The target was a bacterial protein-tyrosine-phosphatase.

Target sequence: MIKVMFVCHGNICRSPMAEFIFKNMVKQKGMSDNFHIASCATSTEEIGNSVYPPARRKLMEHNISCEGKRSVQLRKEDYNKFDYLVAMDQKNMRNIFKIIKEDRENKVYKLLDFTTTPKDIADPWYSGDFDTTYNEIYEGCRGLLDFINNRNFALVP

Starting minibinder sequence: MRLSREEVIRILQAFFFRLFAPLLRSGRLSAEQLREILRARFGYRFSPAEIDEIVEAIVRRVRAQ

Predicted complex (target, then binder):
């Protein structure tokens, strides 16, 4: 069981999109039983709120439901409960480290670091661009899945 | 599953080889550009020497193909 936590500021746009895109991606590959996938916020601003309607609509355009998702906060204890903490931008990275203090087990990554085009995923709350956000998250999730699926081969001599 | 630091480095080597090898082979990316990319991505948790080890392993593997 591989446990993945996606992290953004409010947990209503980017990290829920990543959660449900990645869930759909592993389901399409017949791997749902191998993964536990969640998402959370670095702030308290949106705790308890559902996925932001434009983000929900963008997911639905791709036949992905986020029904029942509510914003929850990243807790220090989550570090030991998950194998990967995956941020959307550099601000998320900084705020994760304020909560967990250090990454002794090398669990913290930025999503687009799994692609050849390193950049931050812009907050669509401000940009209004949910198409770009969806596409960037999808490519990052594809890279992340490849990273996870091939780690055992890297350890075989 | 707890991984040692050395195991994480080997995993990163293998992953970034697969990701960057086409660009390195085509000349669209140099070894020094790859070093700068990996230092920007992982300098917060890996030393310059560890990042150099990752880059050197990738370049050596590209050359062996």
């Amino acid at each position: 069981m591989i446990k993945v936590m996606f992290v953004c500021h409010g947990n209503i746009c980017r990290s829920p999109m990543a959660e449900f895109i990645f869930k759909n991606m592993v389901k399409q590959k017949g791997m749902s039983d191998n993964f536990h996938i969640a998402s959370c916020a670095t702030s308290t601003e949106e705790i308890g709120n559902s996925v932001y309607p434009p983000a929900r609509r963008k997911l639905m355009e791709h036949n992905i439901s986020c029904e029942g998702k509510r914003s929850v906060q990243l807790r220090k204890e989550d570090y030991n409960k998950f194998d990967y903490l995956v941020a959307m931008d550099q601000k998320n990275m900084r705020n994760i480290f304020k909560i967990i203090k250090e990454d002794r087990e090398n669990k913290v990554y930025k999503l687009l670091d799994f692609t050849t085009t390193p950049k931050d995923i812009a907050d669509p709350w401000y940009s209004g661009d949910f198409d770009t956000t969806y596409n960037e998250i999808y490519e990052g999730c594809r890279g992340l899945l490849d990273f996870i699926n091939n780690r055992n081969f890297a350890l075989v001599p | 599953m707890r991984l040692s630091r050395e195991e994480v480095i080997r995993i990163l080597q293998a992953f970034f080889f697969r990701l960057f090898a086409p660009l390195l082979r085509s000349g669209r990316l140099s070894a020094e550009q790859l070093r700068e990319i990996l230092r920007a991505r992982f300098g917060y948790r890996f030393s310059p020497a560890e990042i150099d080890e990752i880059v050197e392993a990738i370049v050596r593997r590209v050359r062996a193909q």

All structures and binding outcomes described here were predicted by computer, not measured.

Step 1 introduced I11F/A14S/L19R/R45Y and was predicted to bind far worse than the starting sequence, which remained the parent. In the parent, binder Ile11, Ala14 and Leu19 lay against the target, while binder Arg45 formed a salt bridge with target Asp103 and a hydrogen bond to the backbone of target Val108. The variant could not be placed reliably, so the loss could not be traced to any one mutation.

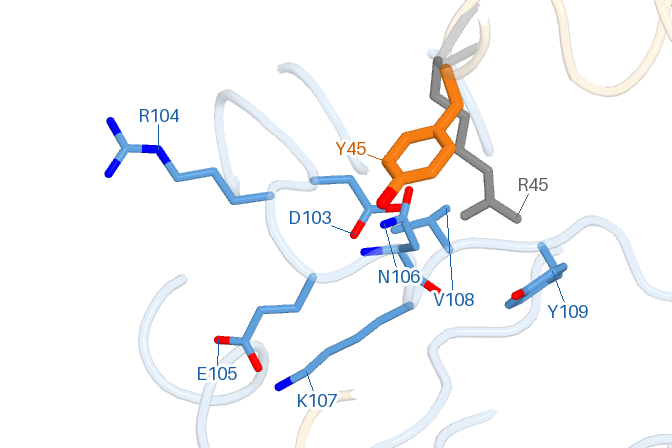
R45Y overlaid on the parent's pose near target Asp103 to Tyr109, with the old side chain gray, the new one orange and target residues blue. Throughout, dashed lines are the polar contacts of just the one model drawn; only those that persist from model to model count as bonds in the text.

Step 2, Y44W/R60E, was predicted to improve binding and became the parent sequence. Binder Trp44 lost the tyrosine's hydrogen bond to the target Val108 backbone but stayed against target Met93 and Phe97, and binder Phe15 gained contact with target Gly143. The larger indole may have covered the hydrophobic pair better. Binder position 60 lay away from the interface, though its contribution was not separated.

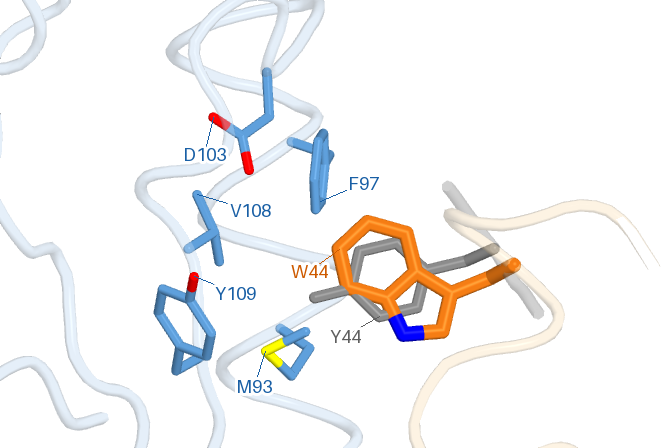
Y44W beside target Met93, Phe97 and Val108.

In step 3, R5K/V8H/R25A/A31R left predicted binding about the same and was not kept. Binder His8 retained the valine's contact with target Asn106 and added a hydrogen bond to target Tyr109, while binder Leu3 reached target Arg151. The other new side chains made no lasting contact, and the added interactions brought no net gain.

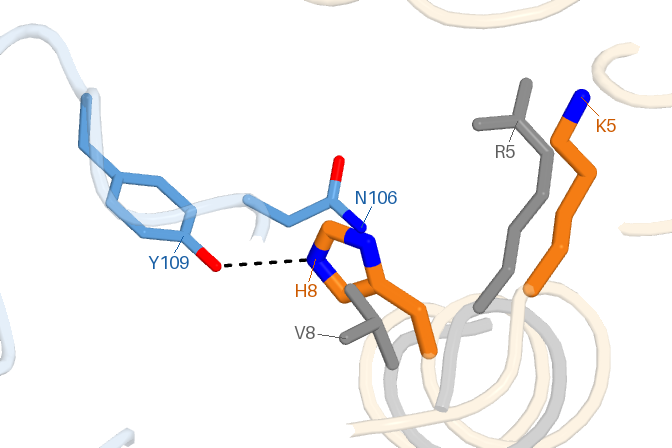
V8H and R5K with target Asn106 and Tyr109.

Step 4 made I11V/R18K, which was predicted to bind worse than the parent sequence. The shorter binder Val11 still touched target Phe147, Arg151 and Leu155, but no longer Ala154. Binder Lys18 lacked the arginine's salt bridge to target Asp146 and only grazed target Asn150. Binder Phe15 also lost its contact with target Gly143.

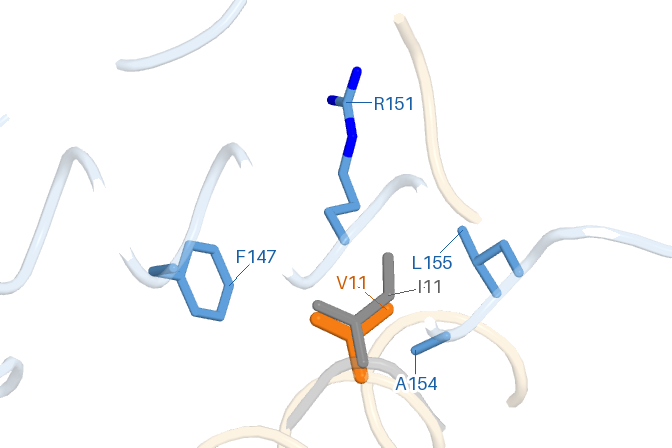
I11V among target Phe147, Arg151, Ala154 and Leu155.

Step 5, I11V/R18K/L29V, was also predicted to impair binding. Binder position 29 sat in a loop off the interface. This time binder Lys18 kept the salt bridge to target Asp146, though not the contact with Asn150, and the contacts of binder position 11 with target Ala154 and binder Phe15 with target Gly143 were again missing. Reduced packing therefore seemed a better explanation for both steps than a broken salt bridge.

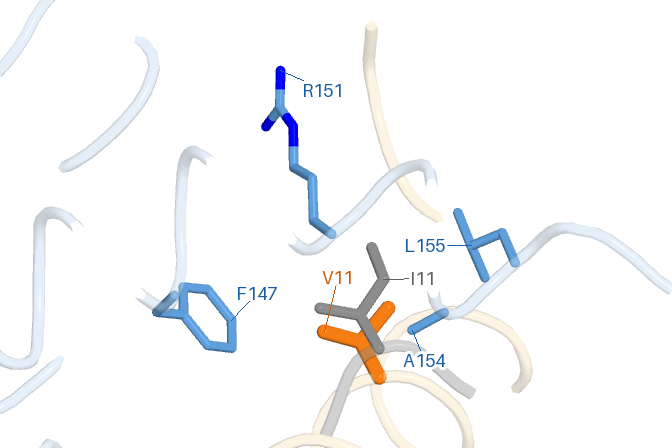
I11V in the step 5 variant, facing target Phe147, Arg151, Ala154 and Leu155.

With F16Y/R18K/R39L, step 6 was predicted to bind far better and supplied the new parent sequence. Binder Phe16 had only brushed target Asp113, whereas Tyr16 hydrogen-bonded to its backbone. Binder Arg41 gained a salt bridge to that aspartate and hydrogen bonds to the backbone of target Leu112 and Thr117. This polar network plausibly outweighed some lost packing and the absence of a salt bridge from binder Lys18 to target Asp146. Binder Leu39 made no steady contact, but none of the mutations was tested alone.

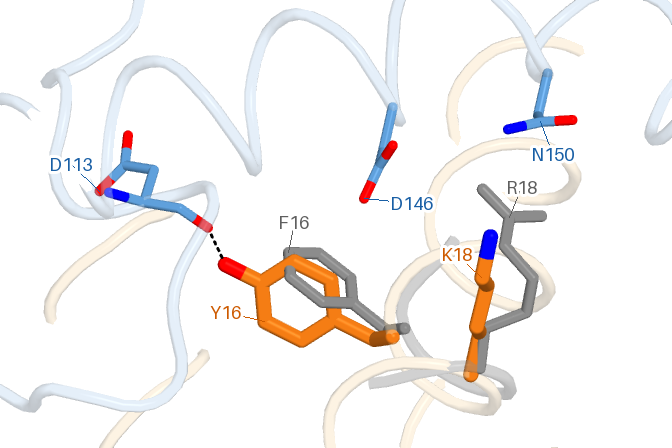
R18K and F16Y with target Asp113, Asp146 and Asn150.

Step 7, V8T/R45Y, was predicted to impair binding severely. Binder Val8 and Arg45 had both rested on target Asn106, and the arginine had also bonded to target Asp103 and the Val108 backbone. No dependable pose emerged, but tyrosine lacks the charge for that salt bridge, making its loss a likely contributor.

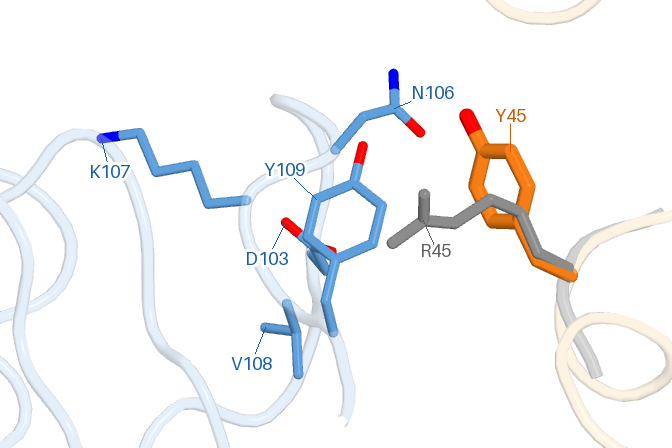
R45Y superimposed on the parent's pose near target Asp103, Asn106 and Val108.

The step 8 variant, L3F/E7D/I11R/F42D, was predicted to bind much worse, and its position on the target was uncertain. In the parent sequence, binder Ile11 had nestled against target Phe147, Arg151 and Leu155, and binder Phe42 against target Tyr109 and Asp113. The mutations would have put a positive charge beside target Arg151 and a negative one beside Asp113, so both repulsion and lost packing may have mattered.

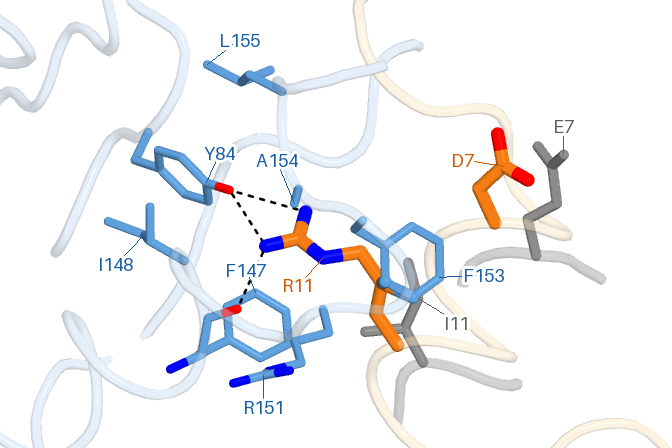
I11R and E7D near target Phe147, Arg151 and Leu155.

Step 9 combined L23A/W44Y/R45Y and was predicted to impair binding greatly. Binder Ala23 no longer reached target Thr116, and binder Tyr44 regained the bond to the target Val108 backbone but left Met93. Binder Tyr45 hydrogen-bonded to the backbone of target Arg104, giving up the arginine's bonds to Asp103 and Val108. Binder Arg41 also lost part of its backbone network, so the damage was probably shared among several sites.

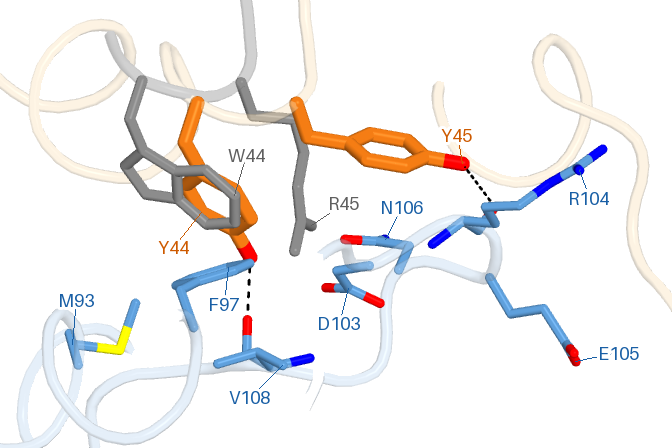
R45Y and W44Y with target Met93, Phe97, Asp103, Arg104 and Val108.

In step 10, L3F/R41K/F42R/R45M was predicted to bind far worse and gave no trustworthy pose. Binder Arg41 had bonded to the backbone of target Leu112, Asp113, Thr115 and Thr117, an arrangement that lysine's single amino group probably could not reproduce. The variant also gave up the aromatic packing of binder Phe42 and the charge of binder Arg45, leaving the cause unresolved.

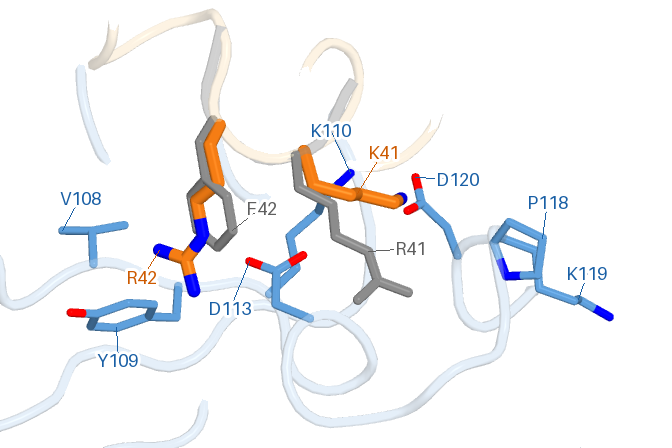
R41K and F42R laid over the parent's pose near target Tyr109, Asp113 and Pro118.

Step 11, R2P/R5K/E7Q/I11V, was predicted to bind better and was carried forward as the parent sequence. Binder Pro2, Gln7 and Val11 kept their predecessors' contacts, and binder Lys5 only skimmed target Asn106. Elsewhere, the backbone of binder Met1 gained a hydrogen bond to target Arg151, and binder Phe15 returned to target Gly143. Proline may have steadied the N-terminal loop, but contacts at the mutated sites did not explain the gain. I11V, part of the setbacks in steps 4 and 5, was at least tolerated here.

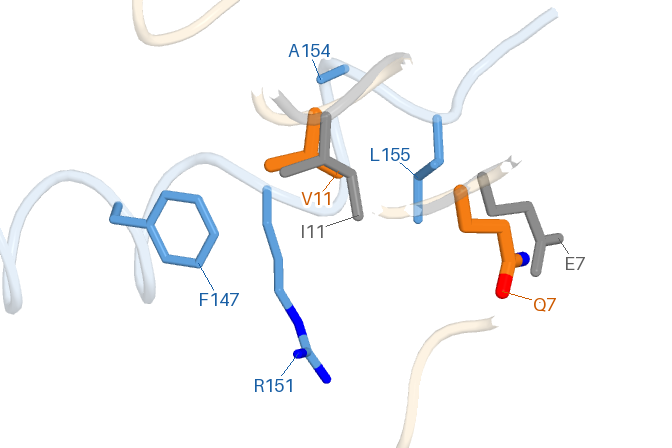
I11V and E7Q beside target Phe147, Arg151, Ala154 and Leu155.

Step 12 introduced M1L/P2N/R10A/F20W, which was predicted to impair binding sharply. Binder Leu1 added packing against target Ile2, Asp83 and Arg151, binder Asn2 hydrogen-bonded to target Glu105, and binder Trp20 stayed on target Thr116. However, binder Ala10 lost the arginine's contact with target Leu155, and binder Phe15, Ile37 and Phe42 parted from target Gly143, Pro118 and Asp113, respectively. Gains at the terminus apparently did not offset losses across the helices.

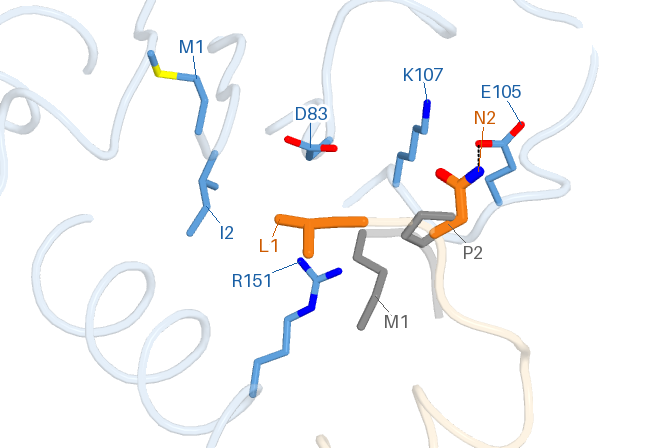
M1L and P2N with target Ile2, Asp83, Glu105 and Arg151.

K5S/K18Y/R45Q, in step 13, was predicted to bind much worse. Binder Gln45 kept a hydrogen bond to target Asn106 but reached neither Asp103 nor the Val108 backbone. Binder Tyr18 replaced the salt bridge to target Asp146 with a hydrogen bond and packing, while binder position 5 remained marginal. Neutral polar groups seemed poor substitutes for positive charges facing these aspartates, although the effects were not separated.

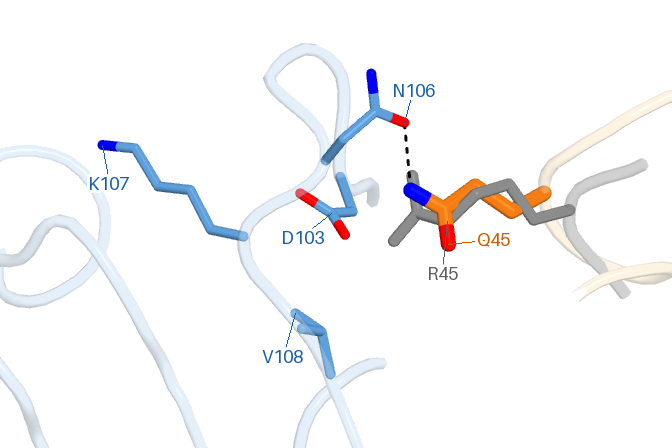
R45Q near target Asp103, Asn106 and Val108.

Step 14, L3E/R41M/R45V, was predicted to impair binding heavily. Binder Arg41 and Arg45 had each paired with a target aspartate while donating hydrogen bonds to the target backbone, and neither methionine nor valine has a side chain able to do this. That was a likely cause, but the variant's pose was too uncertain to confirm it.

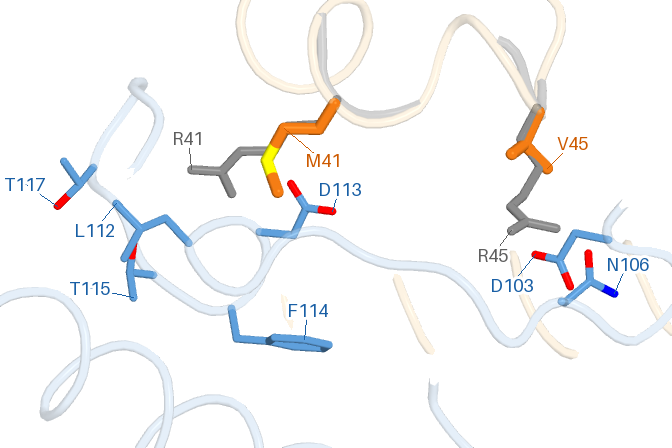
R41M and R45V mapped onto the parent's pose near target Asp103, Asn106, Asp113 and Thr115.

In step 15, K5Y/F15Y was predicted to bind worse. Binder position 5 still hardly met target Asn106. Binder Tyr15 formed hydrogen bonds to the backbone of target Phe114 and Gly143, but binder Arg10 lost target Leu155, and binder Phe42 lost target Tyr109 and Asp113. Making room for the hydroxyl may have shifted the binder at a cost greater than the new bonds repaid.

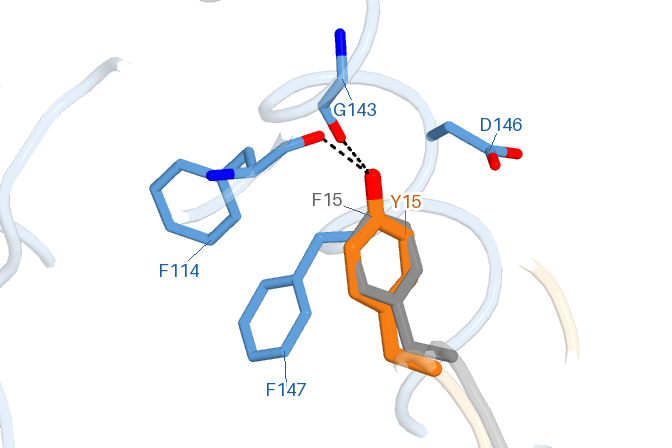
F15Y among target Phe114, Gly143, Asp146 and Phe147.

Step 16 made L3D/W44F and was predicted to bind far worse. Binder Asp3 formed a salt bridge with target Arg151, but the backbone hydrogen bonds from binder position 3 to target Asn106 and from binder Met1 to target Arg151 disappeared. Binder Phe44 still touched target Met93 and Phe97, though with a smaller ring. A displaced N-terminal loop, thinner hydrophobic coverage or both could have been responsible.

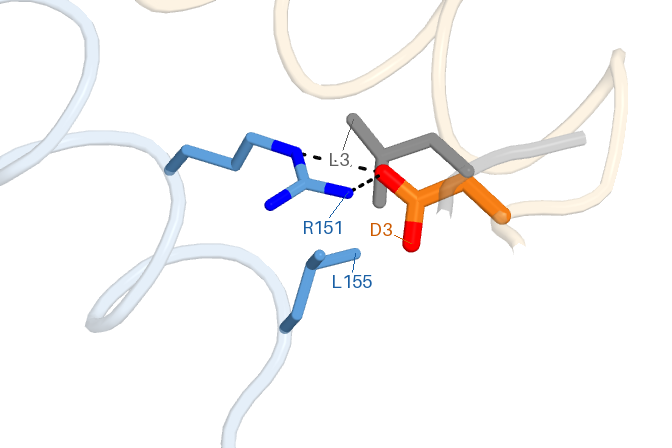
L3D beside target Arg151 and Leu155.

Step 17, A14S/R28K/P48D/I58V, made no appreciable difference to predicted binding, and the parent sequence was retained. Binder Ser14 touched target Ala154 more lightly than alanine had. The other mutated positions had no stable target contact before or after, consistent with the neutral result.

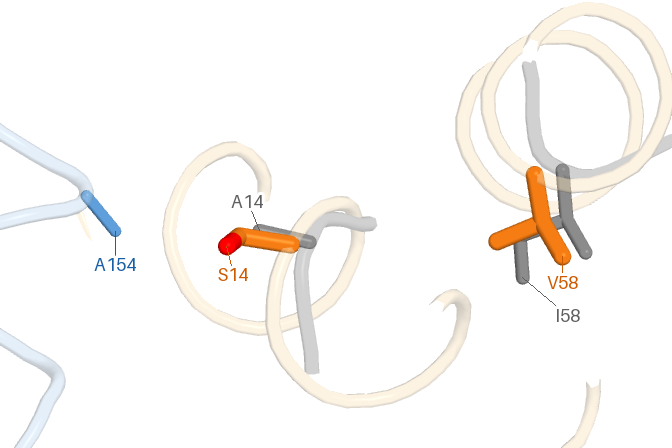
A14S and I58V, with target Ala154 drawn.

The best design was the step 11 sequence, predicted to bind far better than the start and with a confidently modelled interface. It carried Y44W/R60E from step 2, F16Y/R18K/R39L from step 6 and R2P/R5K/E7Q/I11V from step 11.

Final sequence: MPLSKEQVIRVLQAFYFKLFAPLLRSGRLSAEQLREILLARFGWRFSPAEIDEIVEAIVERVRAQ

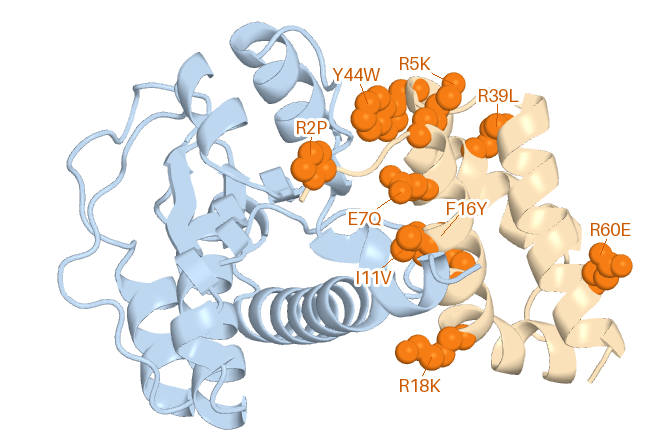
The final complex, with the target pale blue, the binder pale orange and side chains that differ from the start shown as orange spheres.

Overall, the predictions favored arginine at positions 41 and 45 of the binder's second helix. Arg41 engaged target Asp113 and the surrounding backbone, and Arg45 engaged target Asp103, Asn106 and the Val108 backbone. Every variant replacing either was predicted to bind far worse, though each carried other mutations too. Between them, the favored side chains were aromatic: binder Phe42 against target Tyr109, and a large binder Trp44 over target Met93 and Phe97.

On the binder's first helix, the predictions favored valine or isoleucine at position 11 against target Phe147 and Leu155, phenylalanine at 15 against target Phe114 and Phe147, tyrosine at 16 to reach the target Asp113 backbone, and a positive residue at 18 near target Asp146. Hydrophobic binder Leu19, Phe20 and Leu23 covered target Thr116, while the binder's N-terminal loop made backbone hydrogen bonds to target Asn106 and Arg151.

The predictions disfavored variants that put charges at binder positions 3, 11, 19 or 42, a smaller ring at 44 or a hydroxyl on the ring at 15. An added hydrogen bond or salt bridge was no guarantee of better predicted binding, particularly when established contacts were lost along with it.